Substitutions in a nanobody designed against an ArsR family regulator

The target is a bacterial ArsR family transcriptional regulator: MGFREDVRRAKAFTDESRLAILLALQDGEKCGCSLMELLKISQPTLSHHMKILCDSDLVVCRKDGKWTYYSISPEGVESFKEMISSYTRYDNSRKCCAAKH

The starting nanobody, numbered sequentially along its chain: DVQLQESGGGLVQAGGSLRLSCAASGSIFSFRILGWWRQAPGKEREFVARILGEDNIALADSVKGRFTISIDSAENTLALQMNRLKPEDTAVYYCFAMGGGNYWGQGTQVTVSS

All structures and all verdicts on binding here are computed, not measured.

Where does the nanobody with G101->A land relative to the starting design? Below it, in predicted binding. G101, in CDR3, only grazes target Q26, and with alanine there the nanobody cannot be placed reliably on the target. So faint a contact does not explain the loss. The starting design remains the parent, the best design so far, on which the next round builds.

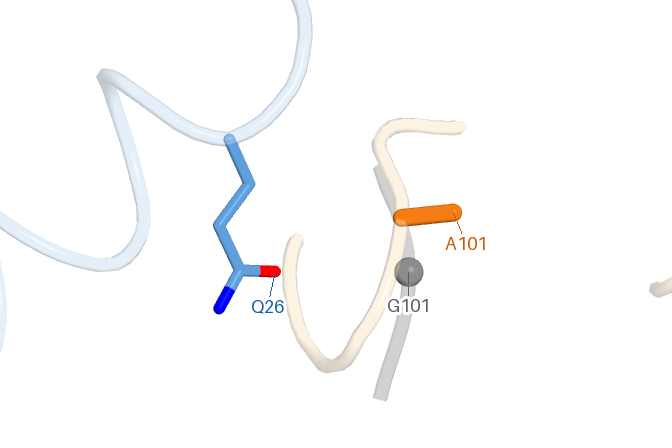
G101->A is shown beside target Q26, with the old side chain in gray, the new one in orange and the target's residues in blue. Here and below, any dashes link polar atoms that lie close in one sampled model; a bond that most other predictions lack is treated as absent in the text.

Does G101->P make a better binder, a worse one or an equivalent one? A worse one, by prediction. Glycine's light touch on target Q26 again gives way to an uncertain binding position. Alanine and proline both restrict the backbone, so this parent's CDR3 may rely on glycine's flexibility. The substitution is dropped.

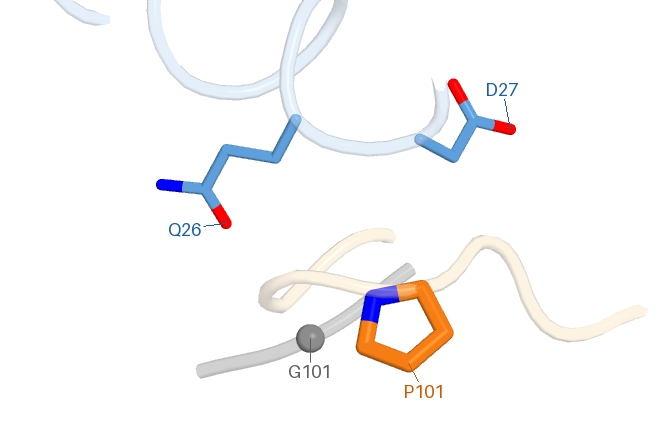
G101->P is shown with target Q26 and D27.

Would a variant with R50->Q, D55->Y and G100->I bind less well than the parent? Yes, it is predicted to. In the parent, CDR2 residue R50 hydrogen-bonds to the backbone of target L39, while D55 in CDR2 and G100 in CDR3 make no lasting contact. The variant has no dependable modelled complex, and the blame cannot be assigned to any single substitution. The parent stays.

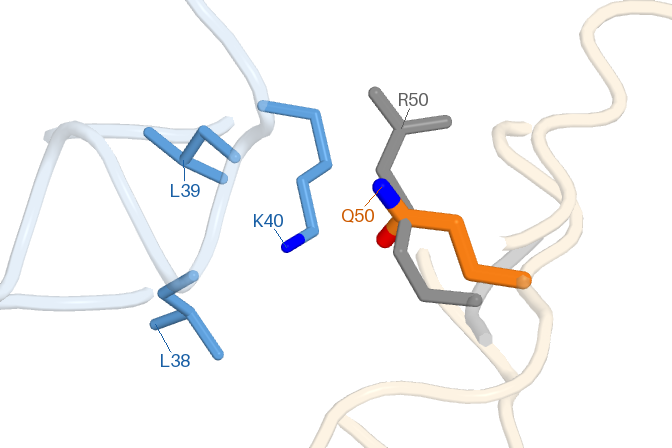
R50->Q is shown with target L38, L39 and K40.

How do L52->F, M98->A and G99->R change binding? Together they sharply erode predicted binding. The parent's M98, in CDR3, rests against target A24, its neighbor G99 brushes target L23, and L52 in CDR2 lightly touches target A20 and L39. The variant finds no clear placement. Lost methionine packing or added bulk could be responsible, but this round cannot separate them, and the set is discarded.

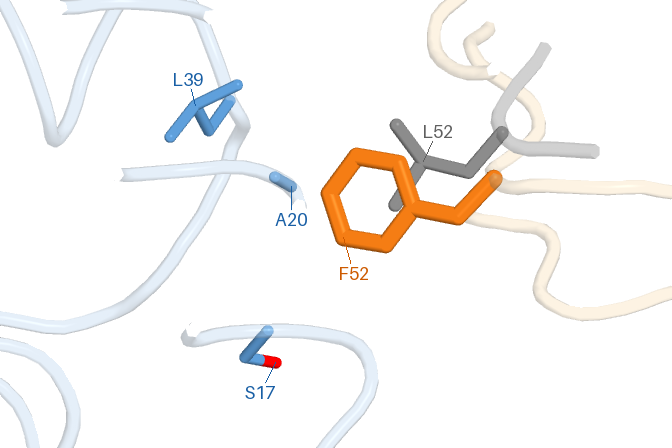
L52->F is shown with target S17, A20 and L39.

Where do R32->K, A58->F and L59->F put the design relative to the parent? Below it, in computed binding. R32 in CDR1 lies against target L23, while in CDR2 A58 packs against target K40 and L59 just reaches it. No trustworthy arrangement emerges for the variant. Two aromatic rings may crowd that lysine, though the change at position 32 could also matter. None is kept.

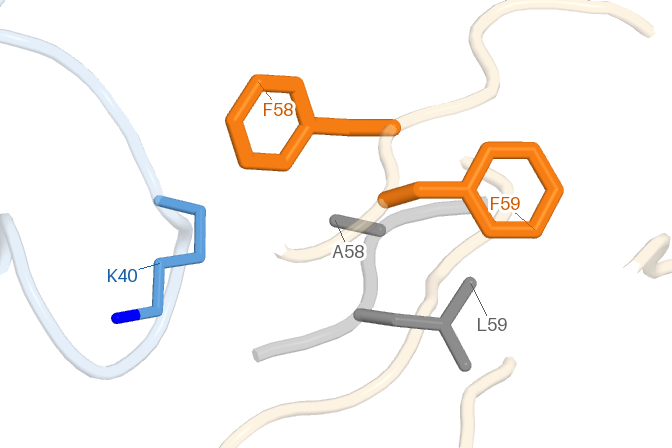
A58->F and L59->F are shown with target K40.

Is the variant with R32->A, R50->Q and L52->I better, worse or equivalent? It is a better predicted binder and becomes the parent. The nanobody shifts on the target. A32 sits against target A20, where R32 lay on target L23. Q50 keeps the hydrogen bond to the backbone of target L39, also bonds to that of L38, and packs against K40. I52 turns leucine's glancing contacts into packing against target E16 and L39.

Elsewhere, binder I33 trades target L23 for L38, E54 gains a backbone hydrogen bond to target E16, and D55 comes close to that glutamate's like charge. Binder F96 leaves target L38, and N102 loses its hydrogen bond to the backbone of target L23. A glutamine amide suits exposed backbone groups, but R50->Q was also in a losing set, so the credit belongs to the combination.

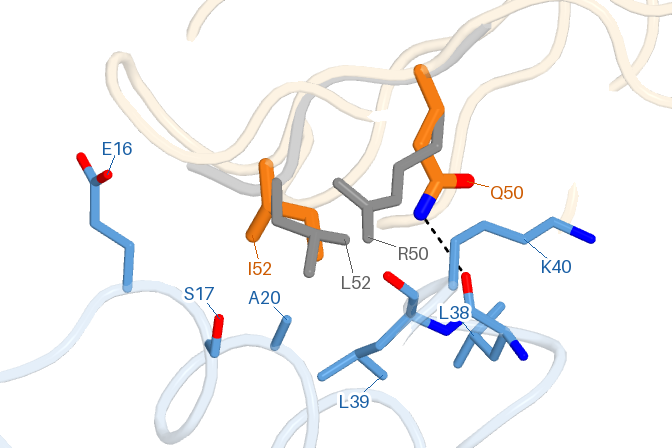
R50->Q and L52->I are shown with target E16, S17, A20, L38, L39 and K40, with the old binder laid onto the new pose.

Would I33->T, N56->S and G100->R weaken binding relative to this parent? Yes, the prediction is far weaker. I33 in CDR1 packs against target A20 and L38, whereas N56 in CDR2 only skims target E16 and S17, and G100 skims target Q26. The variant cannot be positioned with confidence. A smaller, polar threonine on a nonpolar patch is a plausible cause, though it is not tested alone. The parent is unchanged.

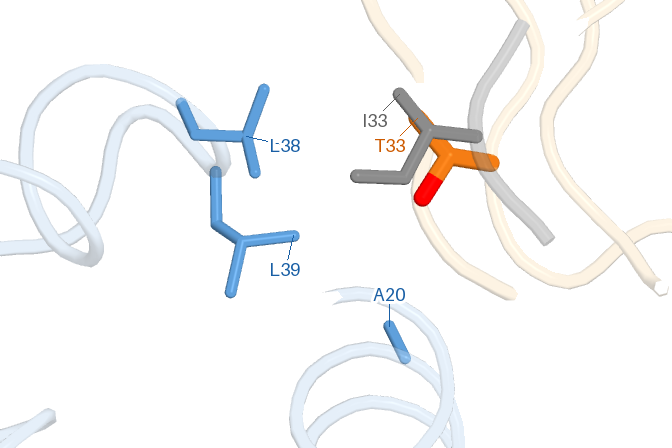
I33->T is shown with target A20, L38 and L39.

What does G99->R alone do to binding? It boosts predicted binding and is carried forward. G99 has no consistent contact in this parent, while R99 lies against target L23, probably using the hydrocarbon stretch of its long side chain. The same substitution was in a set that did badly on the starting design, so a losing set need not condemn each member.

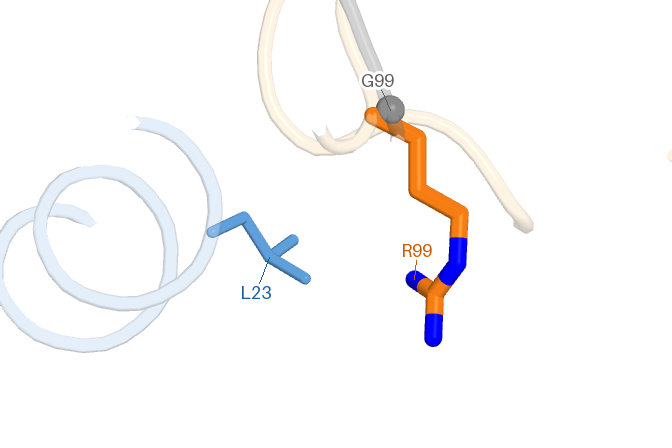
G99->R is shown with target L23.

Where does the variant with A32->L, I52->L and N56->S land? Far below the parent in predicted binding, and it is set aside. L32 reaches target L19 and L23 as well as the A20 that alanine touched, and L52 adds target S17 to isoleucine's E16 and L39. S56 gives up asparagine's faint contacts with target E16 and S17, and binder R99 comes off target L23. L32 may displace that arginine, although the cause is not isolated. Touching more of the target does not guarantee a better design.

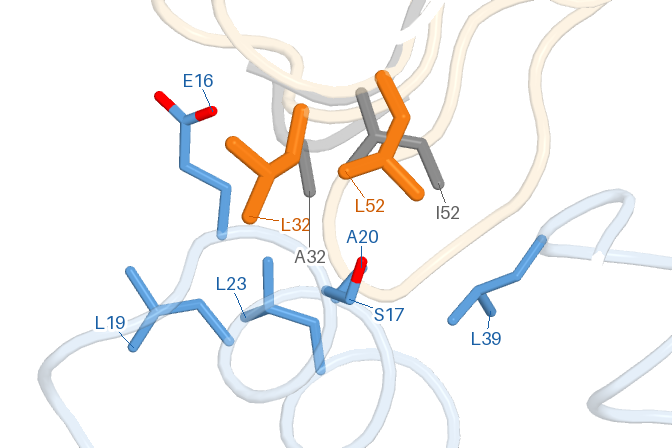
I52->L and A32->L are shown with target E16, S17, L19, A20, L23 and L39.

Does I33->Y give a better, worse or equivalent binder? A far worse one, as modelled. Isoleucine fits against target A20 and L38, but the tyrosine variant has no reliable fit. Its large ring and hydroxyl may be a poor match for that patch. Taken with the threonine round, this suggests a need for a medium-sized nonpolar side chain, and I33 stays.

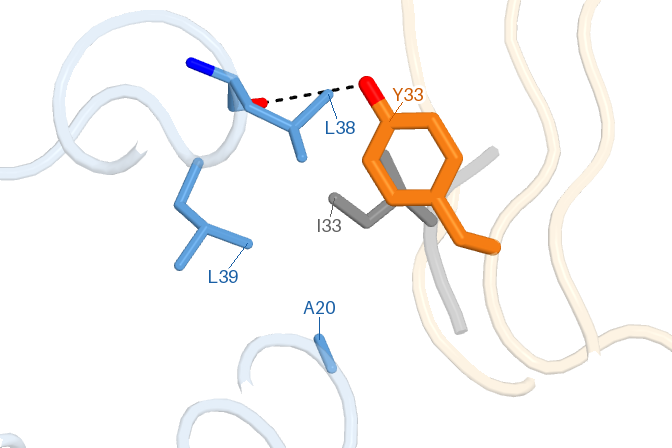
I33->Y is shown with target A20, L38 and L39.

Would the G100->S variant bind less well than the parent? No, it is expected to bind about as well. G100 grazes target L23 and Q26, and serine adds only an equally light touch on target D27. Binder R99 loses its packing against target L23, with no evident net cost. With nothing gained, the parent stands.

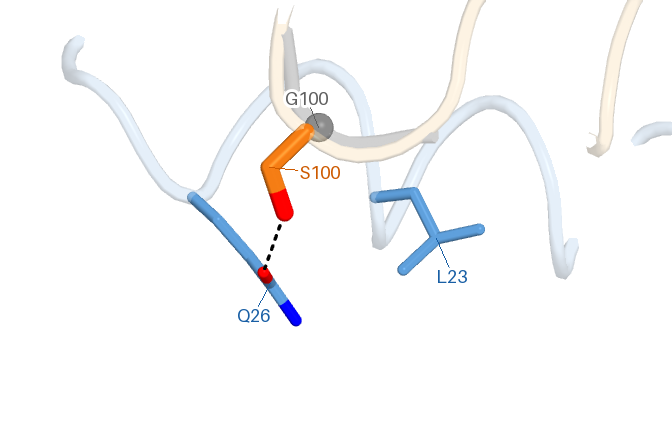
G100->S is shown with target L23 and Q26.

How do D55->Y, G100->I and G101->A affect binding? They strengthen it in the prediction, and all three pass into the new parent. D55 held a negative charge near target E16, whereas neutral Y55 packs against that glutamate and makes a backbone hydrogen bond to it. I100 packs against target L23, Q26 and D27, where glycine hardly reached the surface. Position 101 has no steady contact before or after, and binder M98 loses its packing against target L23.

Relief of repulsion and new packing are likely reasons for the gain. Each of these substitutions appeared in a losing variant of the starting design, which suggests that their effects depend on the surrounding sequence and on how the nanobody sits.

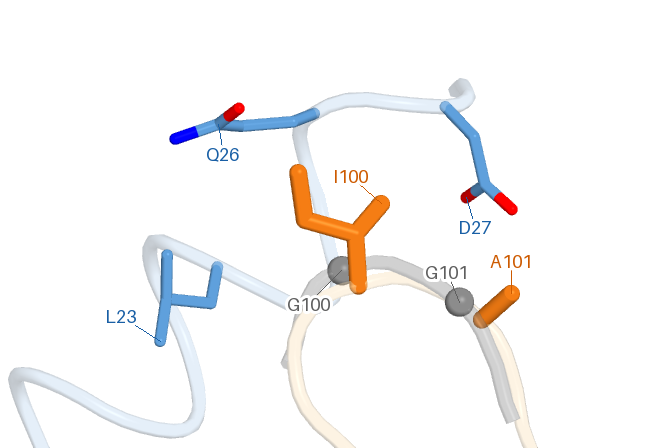
G100->I and G101->A are shown with target L23, Q26 and D27.

Where does I52->N leave the design relative to the parent? Far below it, in predicted binding. I52 packs against target E16 and L39, and with asparagine no convincing complex forms in the model. A polar amide is probably a poor partner for the leucine and for the glutamate's hydrocarbon stem. Leucine and phenylalanine also appeared here in losing sets, so shape may count as well. I52 is retained.

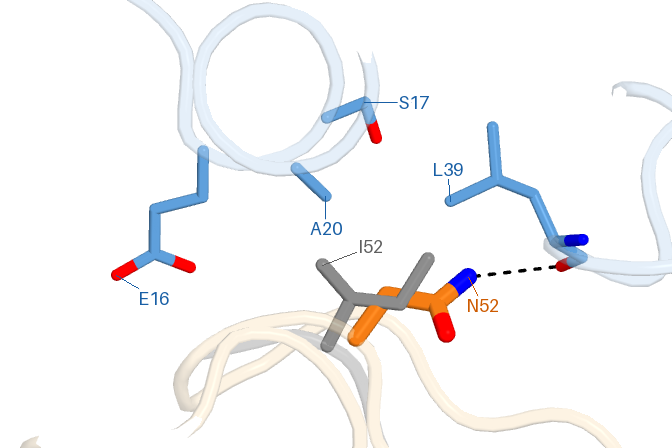
I52->N is shown with target E16, S17, A20 and L39.

Do E54->Y, N56->R and A58->L make the binder better, worse or equivalent? Far worse, by prediction. In the parent, E54 makes a backbone hydrogen bond to target E16 despite their like charges, N56 now hydrogen-bonds to the same residue, and A58 brushes target K40. The variant's placement is uncertain. Removing an acid and adding an arginine near a glutamate looks attractive on charge alone, but the larger side chains may disrupt CDR2's fit. The set is dropped.

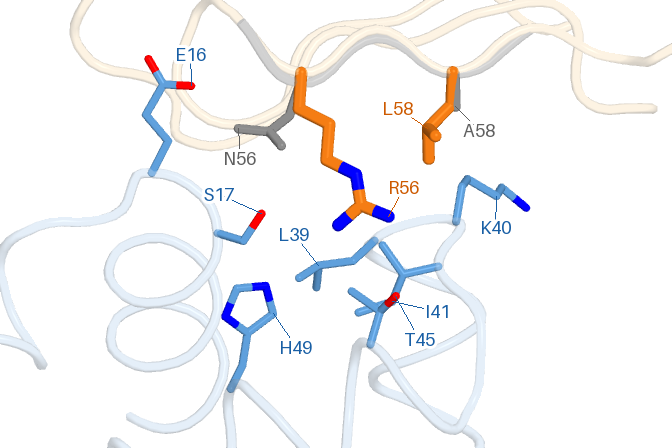
N56->R and A58->L are shown with target E16, S17, L39, K40, I41, T45 and H49, with the variant laid onto the earlier design's pose.

Would the N102->K variant bind less well than the parent? No, it is predicted to bind better, and it becomes the parent. At this CDR3 position, asparagine and lysine alike only graze target L38. Meanwhile, binder W37 loses its packing against target K40, and I100 comes off target D27. Extra positive charge might suit the target's acidic residues, but the contacts do not explain the gain.

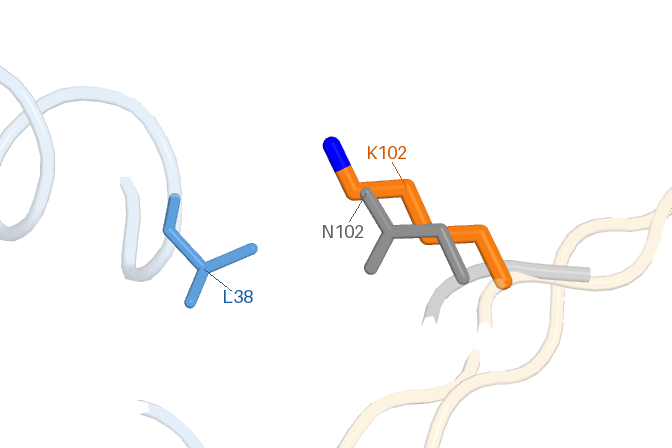
N102->K is shown with target L38.

What does I100->G do to binding? It erodes predicted binding, so I100 stays. Isoleucine packs against target L23, while glycine merely brushes L23 and Q26, and binder R99 loses its hold on that leucine too. This reversal isolates a contribution from I100 in this parent, probably from covering the leucine and perhaps from steadying the arginine next door.

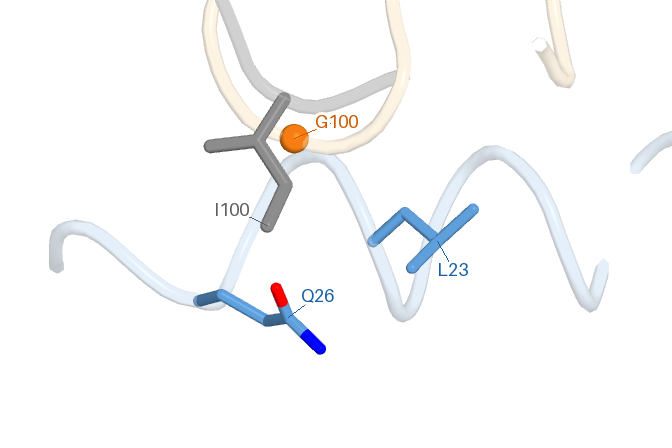
I100->G is shown with target L23 and Q26.

Where does the R99->Y variant land relative to the parent? Below it, in computed binding. Tyrosine packs against target L23 as arginine does, but binder A32 loses its packing against target A20. A rigid ring may be harder to accommodate than a flexible chain, or the positive charge may matter. R99 is kept.

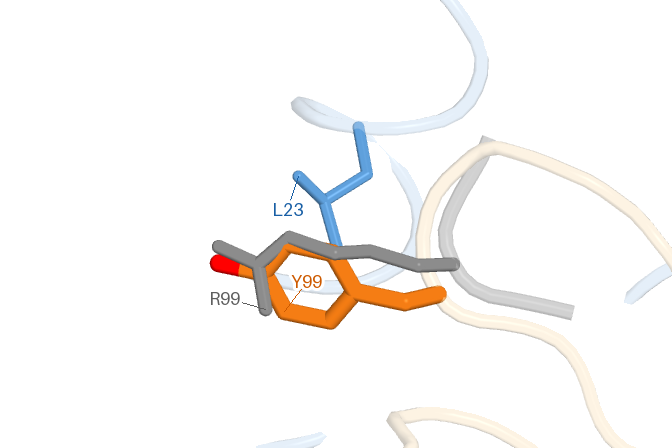
R99->Y is shown with target L23.

Which design is best overall? It is the one carrying R32->A, R50->Q, L52->I, D55->Y, G99->R, G100->I, G101->A and N102->K. It is predicted to bind far better than the starting design, and its interface is modelled with confidence.

Its sequence is: DVQLQESGGGLVQAGGSLRLSCAASGSIFSFAILGWWRQAPGKEREFVAQIIGEYNIALADSVKGRFTISIDSAENTLALQMNRLKPEDTAVYYCFAMRIAKYWGQGTQVTVSS

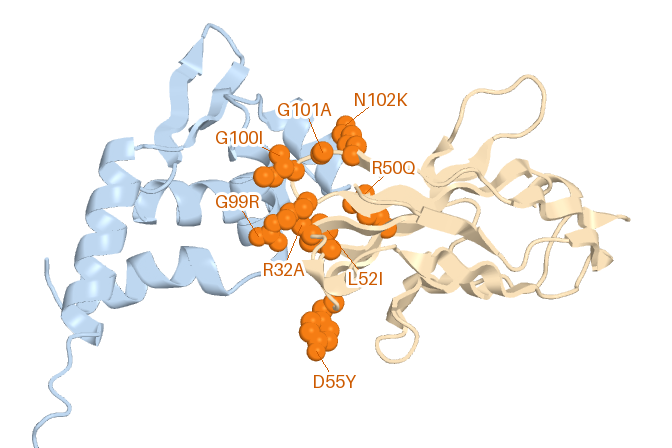
The whole final complex is shown with the target in pale blue, the binder in pale orange and the side chains that differ from the start as orange spheres.

What does this target want from a binder? The predictions favor well-fitted nonpolar cover for its helical residues A20, L23, L38 and L39. On the binder, that means a small A32 against target A20, medium-sized I33 and M98 against target L38, and a branched I52 against target L39 and E16. The long R99 and the nonpolar I100 share target L23, and lysine is preferred to asparagine at position 102 for reasons that remain unclear.

Around that patch, the predictions favor hydrogen bonds from CDR2. Binder Q50 offers an amide to the backbone of target L38 and L39, while E54, Y55 and N56 gather around target E16, with a neutral aromatic ring at 55 and a small amide at 56. Framework residue F47 and the small A58 rest against K40 in a target loop.

The predictions disfavor tyrosine at binder positions 33 and 99, asparagine at 52 and a return to glycine at 100. With less certainty, because those substitutions came in groups, they also argue against a polar residue at 33, extra bulk at 32 or 58, and replacing N56.